The starting design is a nanobody modelled against the ribosome hibernation promoting factor of an Opitutae bacterium. Its CDR2 and the adjoining framework pair with a target strand through backbone hydrogen bonds, while CDR3 lies against an arginine-rich target helix.

Target: MKNNLIISGLHLDLTVPLKKLVHDKMEKIFKHQEKIIRARIELDHDARSSSHQNEFTAKGHLELKGATITISSSSENMYKSIDDLIEKLDRGLRRRARLRRVKRKQHSLQDLPTAA

Starting nanobody: QVQLVESGGGSVQAGGSLRLSCAASGSSVSNYAMGWFRQAPGKEREGVAALSGDGSITYYANSVKGRFTVSLDNAKNTVYLQMNSLKPEDTALYYCAAENDPDAGDIDENAVDYWGQGTQVTVSA

All structures and binding effects here come from computation rather than experiment. Residues are numbered sequentially along each chain, not by an antibody scheme. Each round modifies the baseline, the best design so far.

## Round 1: Ile57Glu

Ile57, in the binder's CDR2, rests against target Ile71. Substituting glutamate brings a large predicted loss, and the variant has no reliable bound pose. A charge is probably a poor partner for this hydrophobic spot.

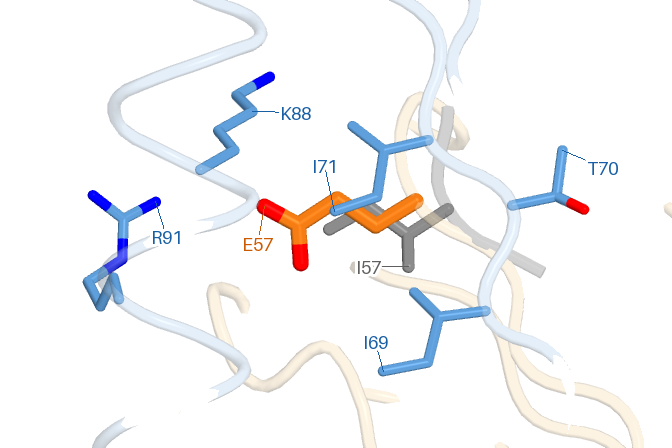
Ile57Glu near target Ile71, Lys88 and Arg91, with the old side chain gray, the new one orange and target residues blue. Only one of the repeated predictions is pictured each time, with dashes for its possible hydrogen bonds; the discussion ignores those that don't recur across predictions.

## Round 2: Tyr59Arg + Gly105Leu

CDR2's Tyr59 contacts target Ala67, and CDR3's Gly105 grazes target Ile69. With both replaced, the modelled interface deteriorates sharply and the pose becomes uncertain. Lost aromatic packing or crowding by leucine could be responsible, but this round cannot separate them.

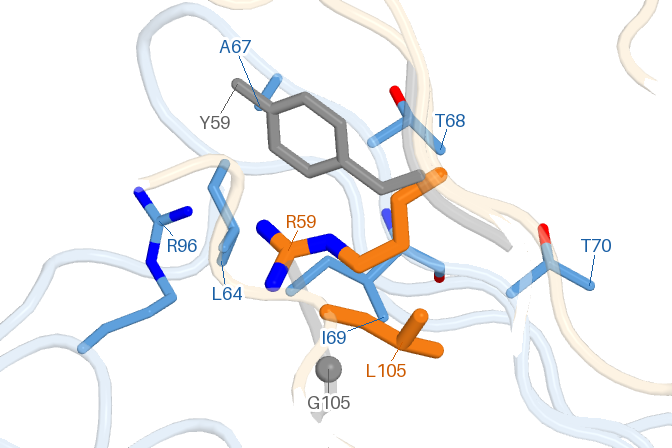
Tyr59Arg + Gly105Leu, overlaid on the baseline pose, near target Ala67, Ile69 and Arg96.

## Round 3: Ser56Asp + Tyr59Phe

In CDR2, Ser56 pairs backbones with target Ser72 and hydrogen-bonds to target Lys88, while Tyr59 lies against target Ala67. The double substitution is predicted to bind worse. No dependable pose shows whether the added charge or the loss of either hydroxyl is to blame.

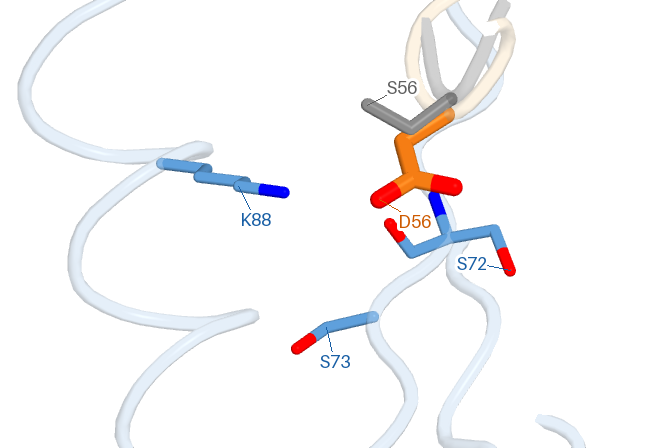
Ser56Asp beside target Ser72, Ser73 and Lys88.

## Round 4: Ser56Ala

Alanine removes the hydroxyl from binder Ser56, the partner of target Ser72 and Lys88. The modelled interaction gets much weaker, and the nanobody cannot be placed with confidence. Since alanine could make the same backbone bond, the side chain seems to matter, perhaps by supporting the local strand shape.

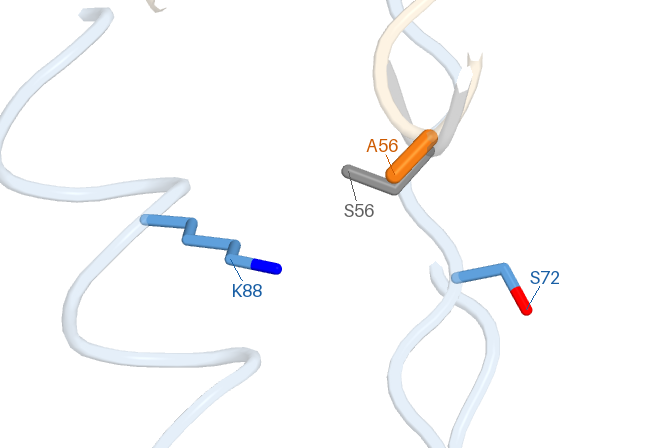
Ser56Ala with target Ser72 and Lys88.

## Round 5: Thr58Ile

Thr58 in CDR2 shares a backbone hydrogen bond with target Thr70. Isoleucine leaves predicted binding about the same, so the baseline stands. The backbone bond persists, although binder Asn110 loses touch with target Lys103. Position 58 appears to work mainly through its backbone.

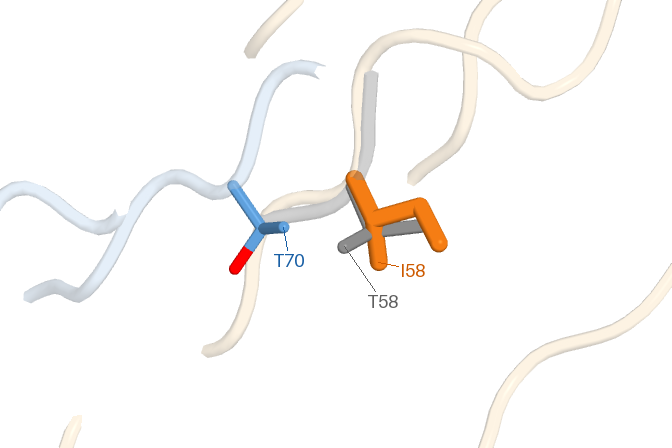
Thr58Ile opposite target Thr70.

## Round 6: Ser56Thr + Asp106Ser

Binder Ser56 bonds to target Ser72 and Lys88. CDR3's Asp106 forms salt bridges with target Arg95 and Arg96, also bonding to the former through its backbone and leaning on the latter. Together, the substitutions give a predicted gain and enter the baseline.

Thr56 keeps the backbone bond to target Ser72 but not the bond to Lys88, and Ser106 makes no lasting contact. These losses do not explain the gain. Threonine's preference for strands may help, though neither substitution can be credited alone.

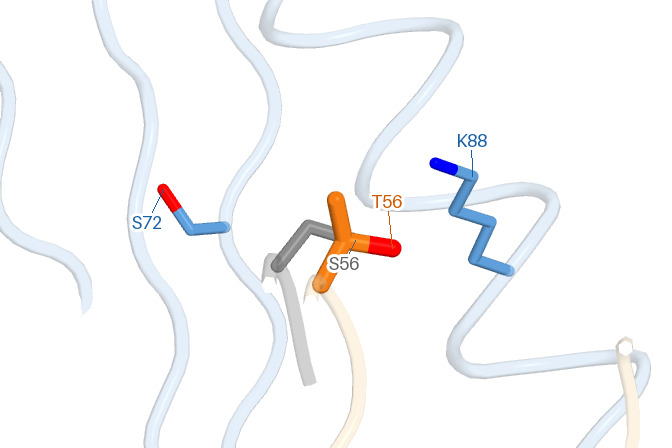
Ser56Thr beside target Ser72 and Lys88.

## Round 7: Ile57Phe + Asp103Gln

In this baseline, binder Ile57 still meets target Ile71, and CDR3's Asp103 forms a salt bridge with target Arg91. Replacing both is predicted to diminish binding greatly, with no trustworthy pose. The aromatic ring may fit poorly between the chains, but its effect is confounded with that of the glutamine.

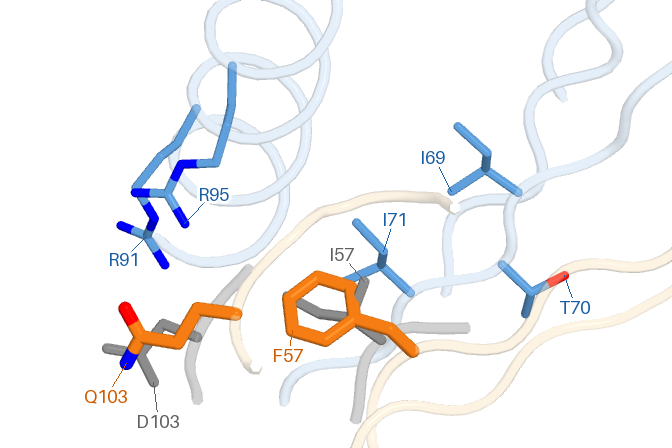
Ile57Phe + Asp103Gln with target Ile71, Arg91 and Arg95.

## Round 8: Asp101Gly

CDR3's Asp101, initially paired with target Arg91, now forms a salt bridge with target Arg95. Glycine produces a large predicted loss and leaves the pose unresolved. It removes the carboxylate and may also loosen the loop.

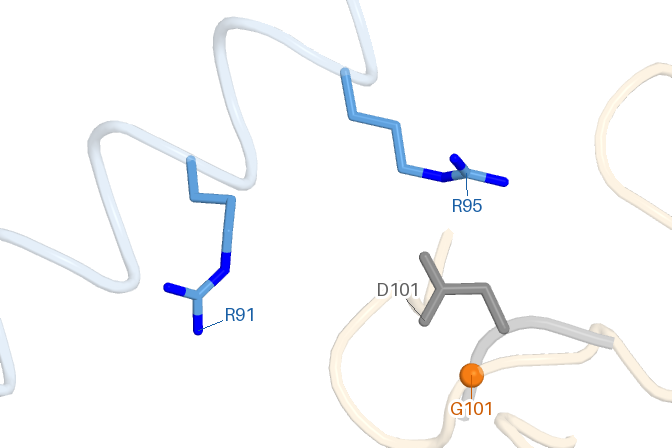
Asp101Gly near target Arg91 and Arg95.

## Round 9: Asp101Ser

Serine puts a small, neutral, polar group in place of the same binder aspartate that pairs with target Arg95. This variant is predicted to bind far worse. Ser101 has no persistent target contact. Taken with glycine, this suggests that the carboxylate matters, whether by complementing the basic helix or by organizing CDR3.

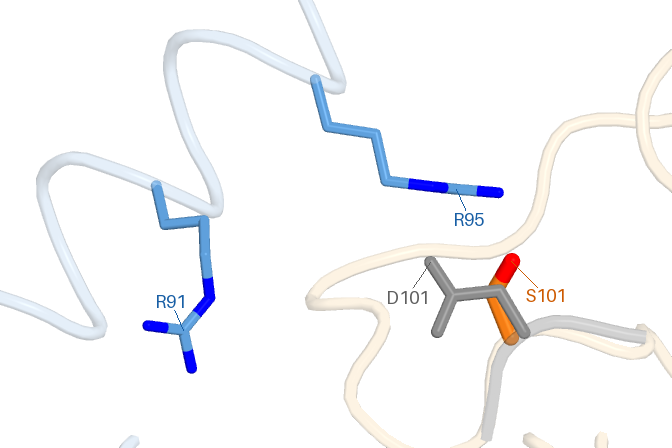
Asp101Ser near target Arg91 and Arg95.

## Round 10: Ile57His

Histidine replaces binder Ile57 where it meets target Ile71. The modelled interface deteriorates severely, and no convincing pose emerges. Alongside glutamate and, less cleanly, phenylalanine, this points to a preference for a branched aliphatic side chain.

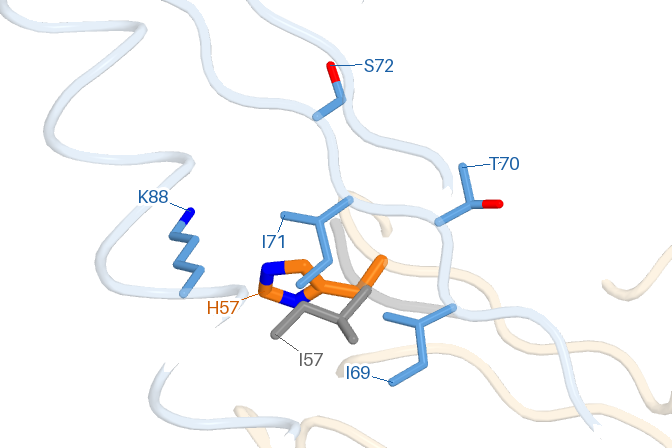
Ile57His beside target Ile69, Thr70 and Ile71.

## Round 11: Asp103Ala

Alanine trims binder Asp103, the salt-bridge partner of target Arg91. The modelled interaction gets stronger, and the substitution is carried forward. Ala103 has no stable target contact, so the contacts offer no explanation. One possibility is reduced repulsion within the acidic CDR3.

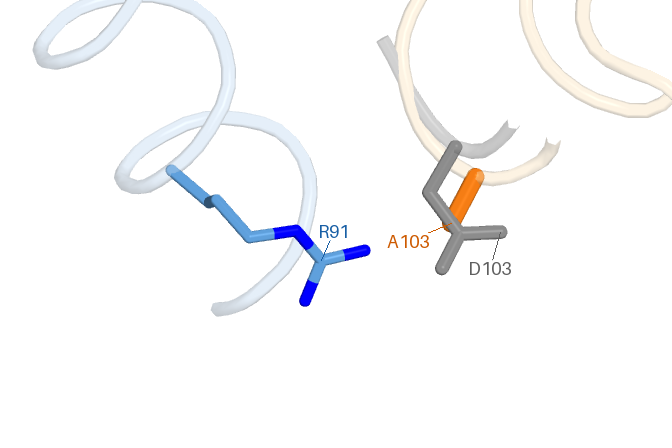
Asp103Ala with target Arg91.

## Round 12: Thr58Ser

Serine removes a methyl group from binder Thr58, whose backbone pairs with target Thr70. Predicted binding is essentially unchanged, and the baseline keeps threonine. Ser58 makes the same backbone bond, as isoleucine does, again suggesting that this side chain matters little.

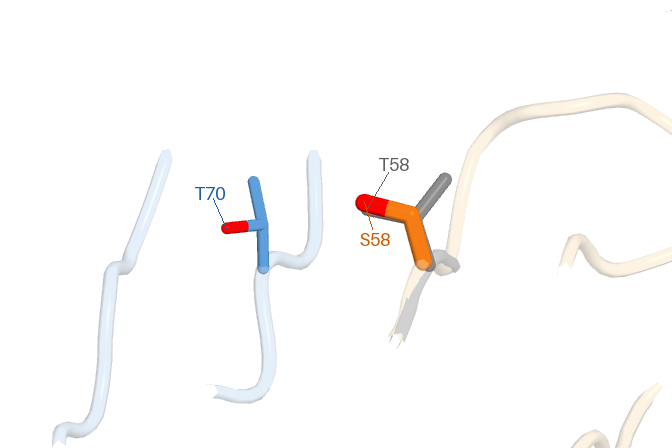
Thr58Ser opposite target Thr70.

## Round 13: Thr56Ser + Ser106Asp

Binder Thr56 pairs with the backbone of target Ser72, while binder Ser106 only brushes target Leu99. Restoring the starting residues at both positions brings a predicted loss.

Ser56 regains its bond to target Lys88, Asp106 again bridges to target Arg95 and Arg96, and binder Asp101 picks up target Arg91. The added polar contacts do not account for the outcome, but it agrees with round 6. The baseline keeps Thr56 and Ser106.

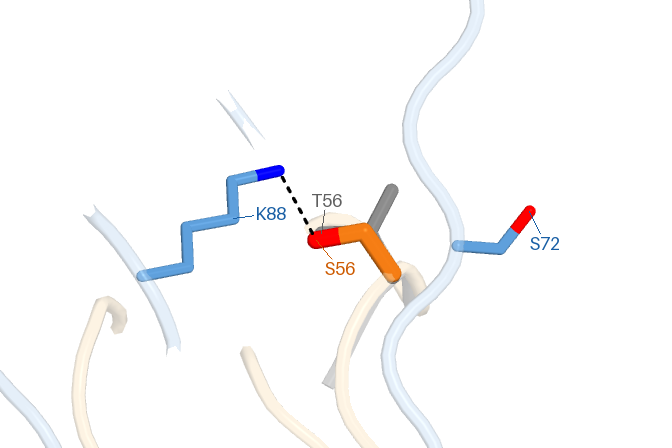
Thr56Ser beside target Ser72 and Lys88.

## Round 14: Gly105Ser

Gly105 in CDR3 now lightly touches target Arg95. Serine is predicted to diminish binding sharply, leaving the pose in doubt. The loop may need glycine's small size or unusual backbone angles, which would also fit the leucine variant in round 2.

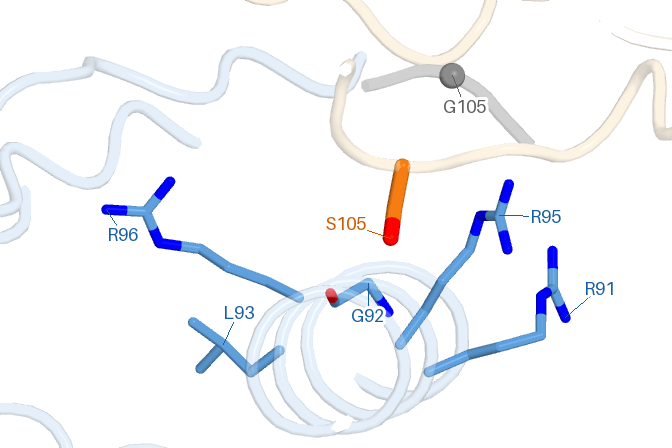
Gly105Ser, overlaid on the baseline pose, near target Gly92, Arg95 and Arg96.

## Round 15: Ala104Leu

CDR3's Ala104 sits against target Arg95. With leucine, the modelled interface improves, and the substitution joins the baseline. Leu104 reaches both Arg91 and Arg95 of the target. Arginine has a hydrocarbon stem beneath its charged tip, and the larger side chain probably covers more of that surface.

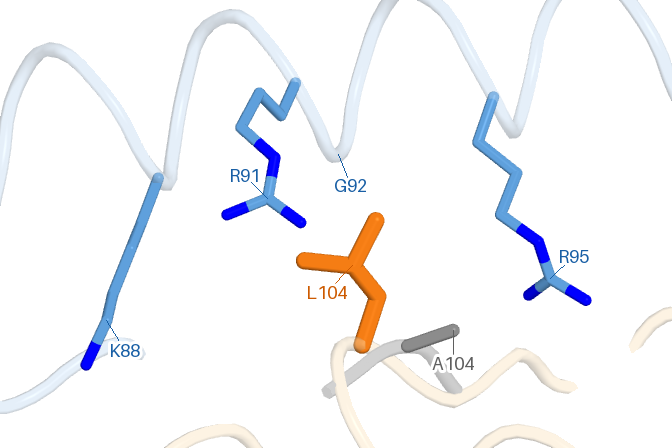
Ala104Leu among target Lys88, Arg91, Gly92 and Arg95.

## The resulting design

The best design carries Ser56Thr + Asp103Ala + Ala104Leu + Asp106Ser. It is predicted to bind far better than the start, and its interface is modelled with confidence.

Final nanobody: QVQLVESGGGSVQAGGSLRLSCAASGSSVSNYAMGWFRQAPGKEREGVAALSGDGTITYYANSVKGRFTVSLDNAKNTVYLQMNSLKPEDTALYYCAAENDPALGSIDENAVDYWGQGTQVTVSA

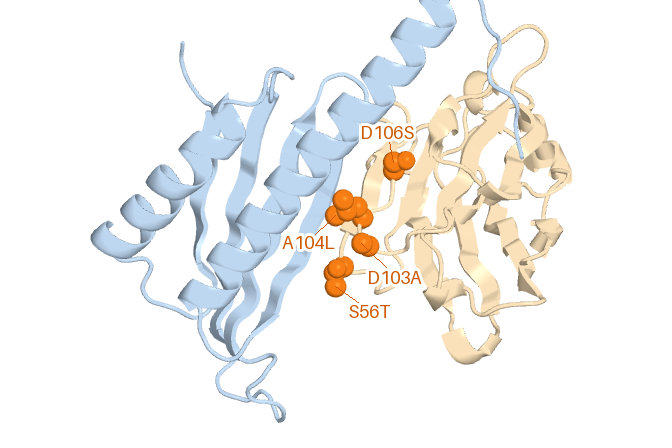
The final complex, with the target pale blue, the binder pale orange and the substituted side chains as orange spheres.

## What this target wants

Along the target strand, the predictions favor intact backbone pairing of binder Thr56, Thr58 and Tyr60 with target Ser72, Thr70 and Thr68. Binder Asn62 adds hydrogen bonds around target Gly66, while binder Ile57 and Tyr59 cover target Ile71 and Ile69. Position 56 appears to suit a small hydroxyl-bearing residue and position 57 isoleucine, whereas position 58 accepts threonine, serine or isoleucine.

At the target helix, they favor selective charge combined with hydrophobic packing. Binder Glu99 forms a salt bridge with target Arg95, binder Gly105 bonds to that arginine through its backbone, and binder Leu104 lies across target Arg91 and Arg95. Binder Asp108 and Ala111 rest on target Leu99. Binder Asp101 appears worth keeping even though it is not among the final contacts. Alanine is preferred to aspartate at 103, as is serine at 106 when paired with Thr56.

The predictions argue against charged or ring-shaped residues at binder position 57, alanine at 56, losing the carboxylate at 101 and adding a side chain at 105. They also caution against assuming that more salt bridges to this basic helix make a better design.